The target is the RlpA-like protein double-psi beta-barrel domain-containing protein from Sphaerobolus stellatus.

Target sequence: MYITRSISLFVAALSVTSAKAAPPASPEPLERRIAPGGTATFYSPNGDVGACGTVQLDTNHVVALPTTQYANGAQCGRNITITDTSTGKTAVGTVADECLSCSSGSIDLSVSFFELFAPTNVGVFPVAWHFNAQ

Starting minibinder sequence: QRVNYSKAELIRLMEEAIRYAIGKYGTDVDPEELYEEFRRRYRVNSPMARKEFLRLFYRIIRA

Predicted complex (target, then binder):
């Protein structure tokens, strides 16, 4: 499916604005907390610079936090403990990126890190996570 | 410098564009081509915009 370029039709996408209310600011202090009800997905960092300012390879175990929990970089470099709540599998990753499209409590993992929990054809798993102590 | 969007505005525009394209053309859309069309139309100049667009595309497809 290449080529075809009905580009002029794309204009109609402009007119709709979402009225979605912003969630409140970070609710809890920096101690350990569980973020129930979220999902984990995966992406390819692809050697691009993450929001924390460092290059991230697909082989790095990267966590991208939702904007509300990324806290403008305050969480960069923190280790977090991530659990797939459907299986109980648990592993530690490092905050190195921001996910602008993630709702609060949902996280995006580098592909190599996601694969510790589930094959990529699963696509998404229910997640609980918390910051590790510094 | 007429096209520096806030993070929230950028995500809203990207989501609208992606959902419109998927609804019109199906999930067979090439996300790289869709991003290039989006970038040109909205004159996006953010160095991280491509990554966020691809991330959002796959989150929508996989949802």
């Amino acid at each position: 499916m290449y080529i075809t370029r009905s580009i002029s039709l794309f204009v109609a996408a402009l007119s709709v604005t979402s009225a979605k209310a912003a969630p409140p600011a970070s609710p809890e202090p920096l101690e350990r907390r569980i973020a129930p009800g979220g999902t984990a997905t995966f992406y390819s960092p692809n050697g691009d610079v993450g929001a924390c300012g460092t290059v991230q390879l697909d082989t790095n175990h990267v966590v991208a936090l939702p904007t509300t929990q990324y806290a403008n970089g305050a969480q960069c470099g923190r280790n977090i403990t991530i659990t797939d709540t459907s299986t109980g599998k648990t592993a530690v990753g490092t905050v190195a990126d921001e996910c602008l499209s993630c709702s609060s409590g949902s996280i995006d993992l580098s592909v190599s890190f996601f694969e510790l929990f589930a094959p990529t054809n699963v696509g998404v798993f229910p997640v609980a996570w918390h910051f590790n102590a510094q | 410098q007429r096209v520096n969007y806030s993070k929230a505005e950028l995500i809203r525009l990207m989501e609208e564009a992606i959902r419109y394209a998927i609804g019109k053309y199906g999930t067979d859309v090439d996300p790289e081509e869709l991003y290039e069309e989006f970038r040109r139309r909205y004159r996006v100049n953010s160095p991280m915009a491509r990554k966020e667009f691809l991330r959002l595309f796959y989150r929508i497809i996989r949802a």

Every structure and binding effect described here is a computational prediction, not a measurement.

In silico, the binder mutation E33L should not alter affinity for the target. Position 33, in helix 2, makes no stable target contact as either glutamate or leucine. The starting design remains the reference, the best design so far and the one on which each variant is built.

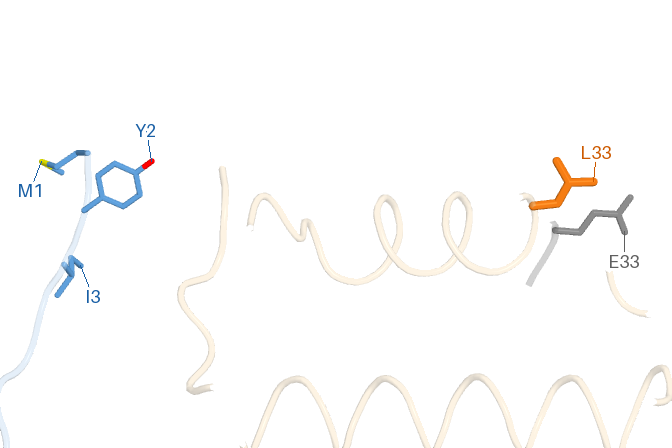
Close-up of E33L with target M1, Y2 and I3, showing the old side chain in gray, the new one in orange and target residues in blue. In every panel, a dashed line is a polar contact in that particular model; a bond that most other predictions lack is treated as absent in the text.

Here D28N+E52S+R55I sharply lowers predicted binding, and no reliable complex is obtained. Binder D28 is a loop residue outside the interface, but E52 and R55 sit on helix 3, against the target. In the reference, E52 lies against target L100 and hydrogen-bonds to its backbone. R55 forms salt bridges with target D97 and D108, hydrogen-bonds to the E98 backbone and rests against Y43 and C99. Serine is probably too short and isoleucine too nonpolar to replace them, although this variant cannot separate the effects.

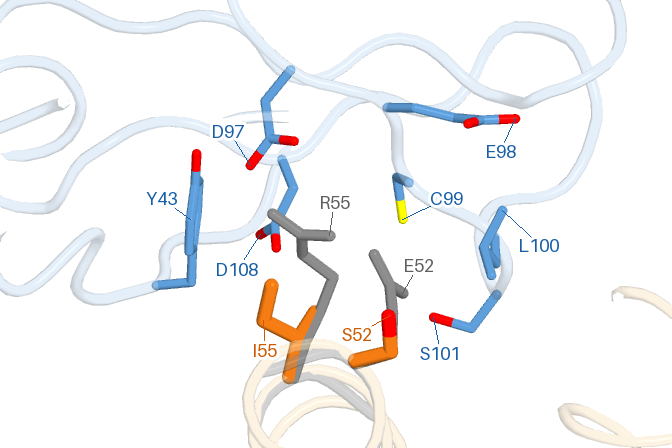
R55I and E52S laid onto the reference pose, with target Y43, D97, E98, C99, L100, S101 and D108.

Binding is next evaluated for K51R, which neither helps nor hurts in the model. On binder helix 3, the lysine touches target Y43 and pairs with D97. Arginine keeps that salt bridge and trades the Y43 contact for packing against G50 and D97 and a hydrogen bond to the V49 backbone. The exchange appears even, and the reference is unchanged.

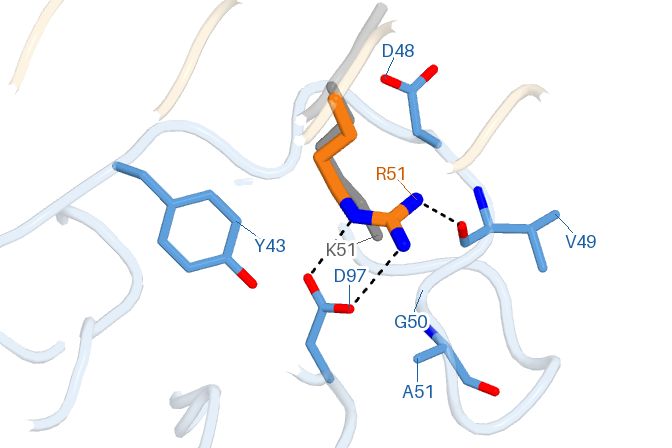
K51R with target Y43, D48, V49, G50, A51 and D97.

If K24F is made, the binder is expected to bind the target about equally well. The pose shifts, but neither lysine nor phenylalanine at this helix 1 position has a lasting hold on the target. The mutation is not kept.

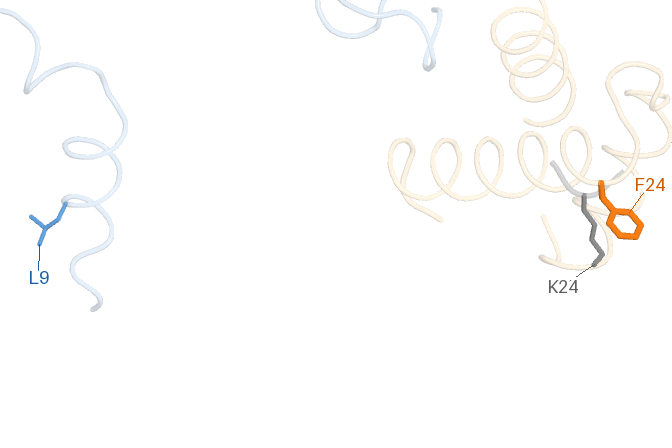
K24F with target L9.

Carrying D30Y, the binder forms a predicted interaction that roughly matches that of the reference. The pose again moves, yet the aromatic ring finds no consistent partner on the target, just as the loop aspartate had none. D30 stays.

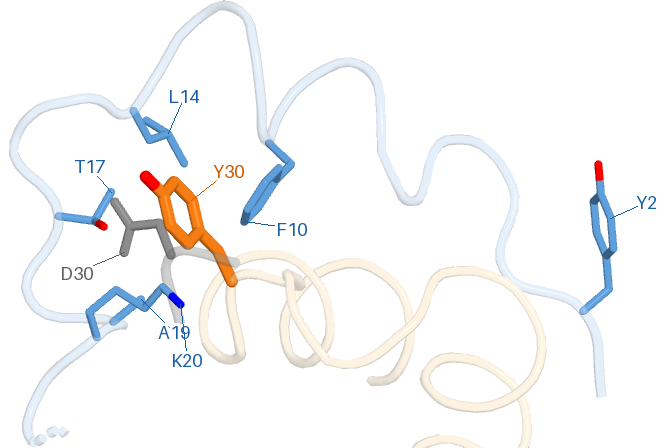
D30Y with target Y2, F10, L14, T17, A19 and K20.

The computed effect of E16S on binding is neutral. This helix 1 position does not engage the target before or after the mutation, so the lost charge probably matters little. The variant is set aside.

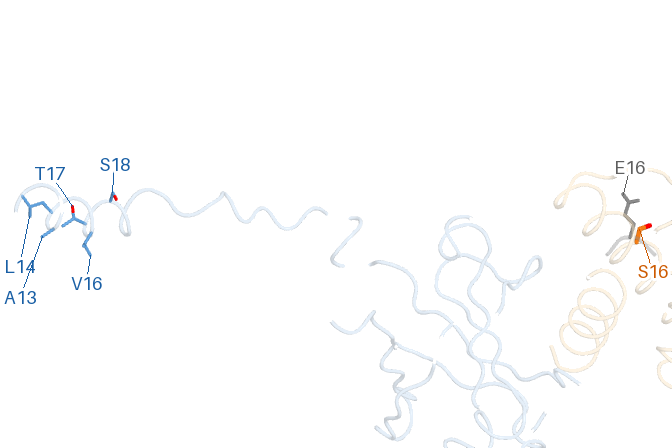
E16S with target A13, L14, V16, T17 and S18.

In silico, Y20H+E52Q+R55M should greatly lower affinity, and the binder cannot be placed with confidence. Binder Y20, in helix 1, has no stable target contact to lose. Glutamine and methionine retain much of the length of E52 and R55 but neither charge, and methionine cannot form salt bridges with target D97 and D108. This suggests that length alone is insufficient, though no single mutation can be blamed.

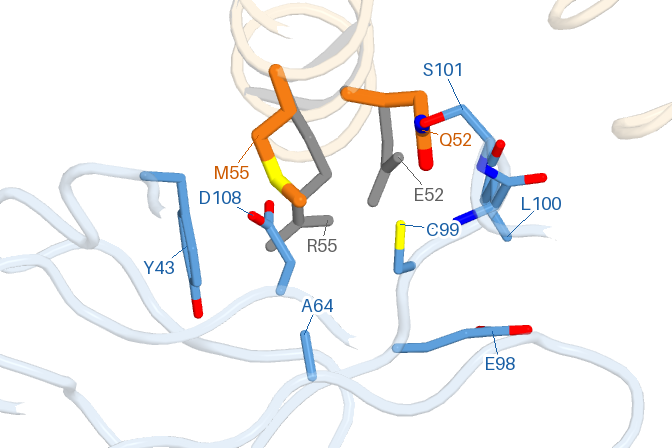
R55M and E52Q laid onto the reference pose, with target Y43, A64, E98, C99, L100, S101 and D108.

Here R41K raises predicted binding. Position 41, in binder helix 2, keeps its positive charge and has no persistent target contact with either side chain, so the contacts do not explain the gain. This variant becomes the reference.

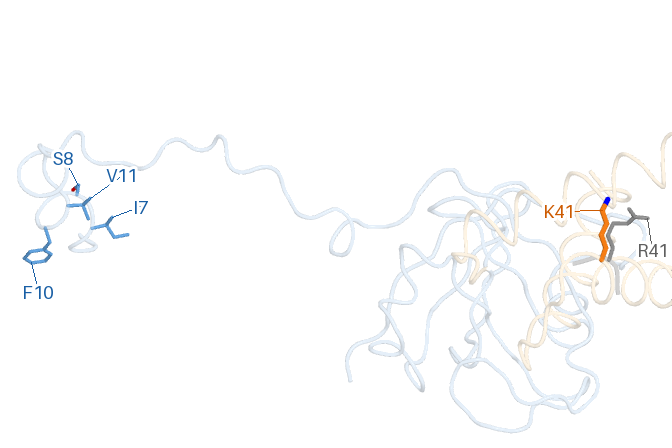
R41K with target I7, S8, F10 and V11.

Binding is then evaluated for I11V+M48Q+K51R, which helps in the model. On binder helix 1, V11 preserves the isoleucine's contacts with target L100 and S101. On helix 3, M48 only grazes target L100, whereas Q48 hydrogen-bonds to E98. R51 keeps the lysine's contacts with target Y43 and D97 and adds packing against G50 and a hydrogen bond to the V49 backbone.

Unchanged binder residues also adjust. E52 gains hydrogen bonds to the backbone and side chain of target S101, and R59 leaves C102 and forms a salt bridge with D108. The richer polar network may account for the gain, but no mutation can be credited individually, and K51R alone was neutral earlier. All three are carried forward.

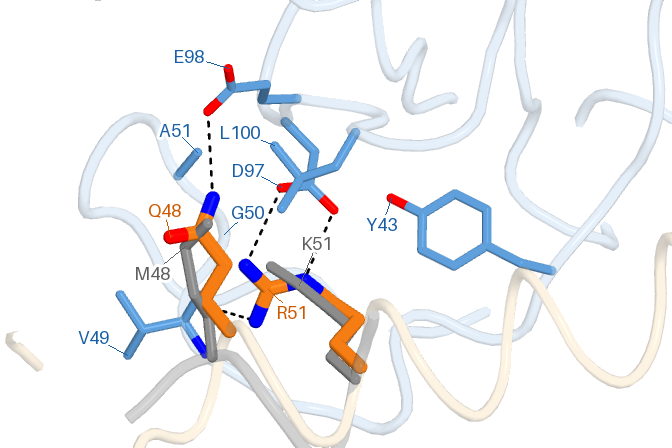
K51R and M48Q with target Y43, V49, G50, A51, D97, E98 and L100.

If K7M is made, the binder is predicted to bind the target worse. Methionine at this helix 1 position still lies against target L100 but cannot reproduce the lysine's salt bridge with E98. Binder Q48 also loses its hydrogen bond to target E98, and E52 its bonds to S101, while R59 regains contact with C102. The lysine's charge may therefore help hold the neighboring network in place, and K7 is retained.

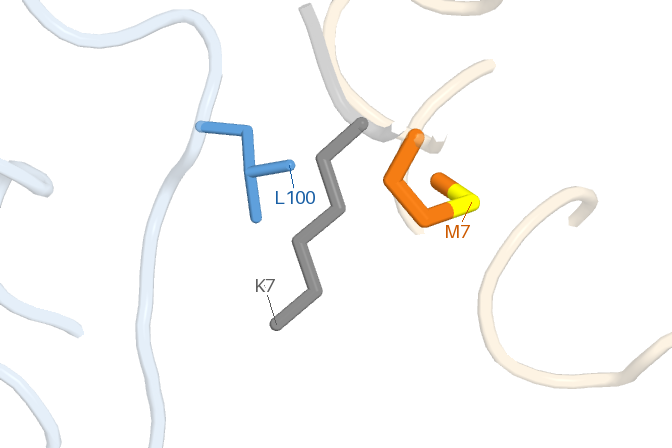
K7M with target L100, the reference binder laid onto the new pose.

Carrying R51K+E52R+R55L, the binder forms a far weaker predicted interaction than the reference, with no dependable binding mode. R51K restores a lysine that earlier designs tolerated, so the other helix 3 mutations are the likelier causes. E52R reverses the charge facing target L100 and S101, and R55L puts a hydrocarbon beside target D97 and D108. The variant is discarded.

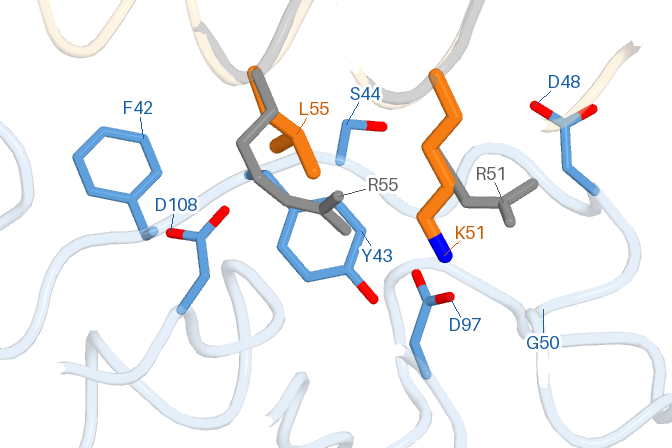
R55L and R51K laid onto the reference pose, with target F42, Y43, S44, D48, G50, D97 and D108.

The computed effect of L56I on binding is positive. Leucine at this helix 3 position only brushes target S101, while isoleucine sits firmly against it, perhaps because its branch lies closer to the backbone. The gain comes even though binder R51 loses packing against target G50 and D97, and R55 against Y43. I56 enters the reference.

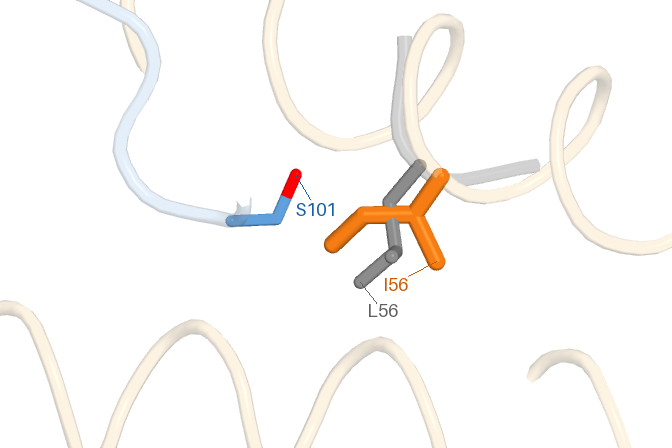
L56I with target S101.

In silico, R62N should lower affinity substantially. Near the end of binder helix 3, the arginine lies along target F42 and hydrogen-bonds to its backbone. Asparagine maintains neither contact, presumably because it is too short to reach. R62 is kept.

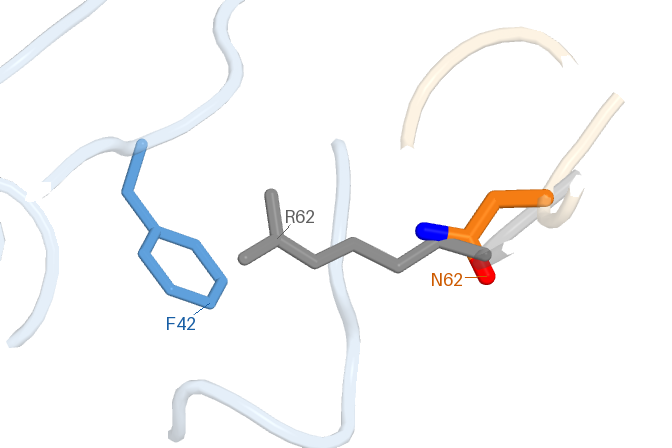
R62N with target F42.

Here D28G+I60R raises predicted binding. Neither the binder's loop position 28 nor its helix 3 position 60 contacts the target consistently, before or after. Glycine could ease the loop geometry and the pair makes the binder more positive, but the contacts offer no explanation and the effects are not separated. Both mutations join the reference.

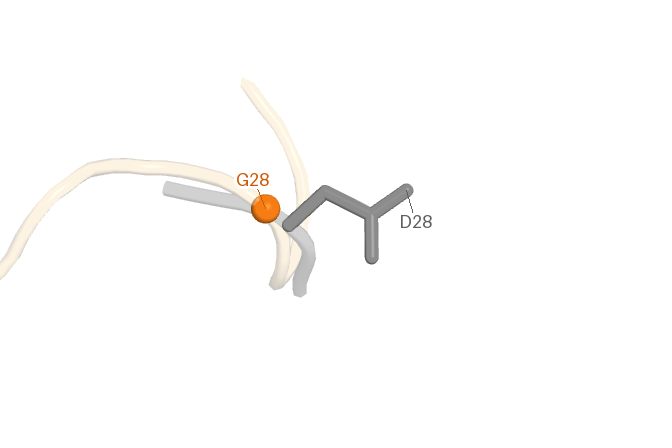
D28G, with no target residue close enough to be drawn.

Binding is evaluated for E52K, which hurts severely in the model and leaves no credible complex. In the reference, the glutamate nestles against target L100 and S101, hydrogen-bonding to the backbone of both and to the serine side chain. Lysine reverses the charge and cannot accept hydrogen bonds. This isolated mutation supports a need for the carboxylate, consistent with the earlier combinations containing serine, glutamine or arginine here. E52 remains.

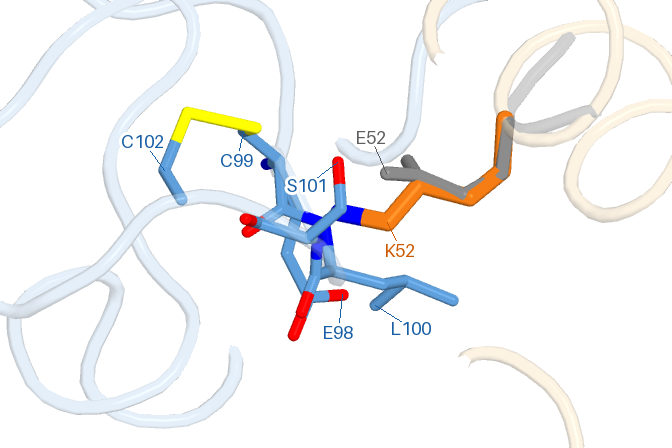
E52K laid onto the reference pose, with target E98, C99, L100, S101 and C102.

If V3I is made, the binder is expected to bind equally well. Position 3 lies in the binder's N-terminal loop, away from the target, and the extra carbon creates no contact. The reference stands.

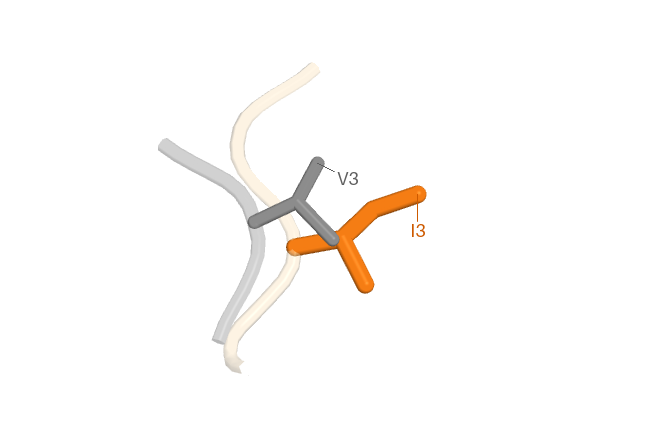
V3I, with no target residue close enough to be drawn.

Carrying R55Y, the binder forms a much weaker predicted interaction than the reference, and its position on the target becomes uncertain. The arginine bridges target D97 and D108 and lies against C99. Tyrosine offers bulk and a hydroxyl but no positive charge, a deficit shared by the isoleucine, methionine and leucine tried here in combinations. The acidic site probably requires a cation, and the mutation is rejected.

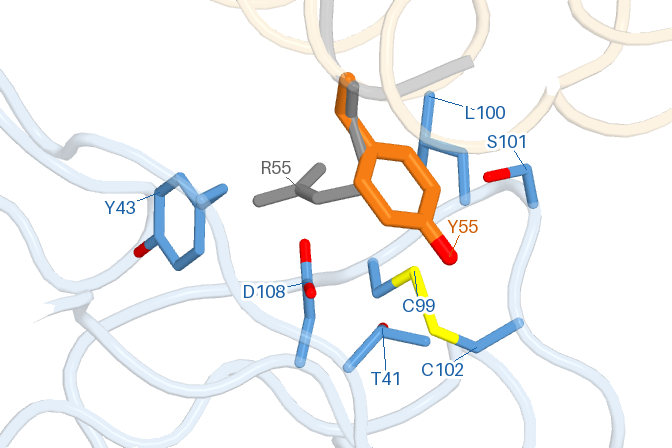
R55Y laid onto the reference pose, with target T41, Y43, C99, L100, S101, C102 and D108.

The best design overall carries I11V+D28G+R41K+M48Q+K51R+L56I+I60R. It is predicted to bind far better than the starting design, with a confidently modelled interface.

Final sequence: QRVNYSKAELVRLMEEAIRYAIGKYGTGVDPEELYEEFRRKYRVNSPQARREFLRIFYRRIRA

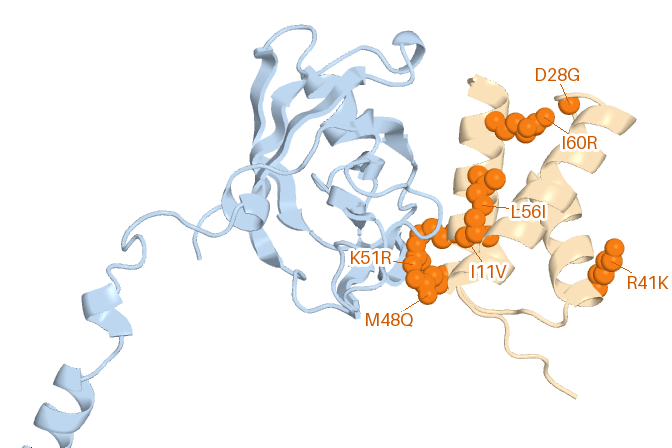
The whole final complex, with the target in pale blue, the binder in pale orange and side chains that differ from the start as orange spheres.

The predictions favor a binder that presents long, charged side chains from helix 3, supported by helix 1. The most sensitive binder positions tested are R55, a cation between target D97 and D108; E52, a hydrogen-bond acceptor at target L100 and S101; and R62, which reaches target F42. Around them, the models favor a positive K7 opposite target E98, arginine or lysine at 51 opposite D97, and branched hydrophobic residues at 11 and 56 against the L100–S101 loop. Binder Q48 hydrogen-bonds to target E98, R50 pairs with D48, and R59 contacts T41 and S101, although none of these three was tested alone.

Mutations away from the interface are mostly neutral, and the predicted gains from K41 and the G28/R60 pair yield no clear rule. The changes to avoid, according to the predictions, are removing the positive charge at binder position 7 or 55, reversing the charge at 52, and shortening the side chain at 62.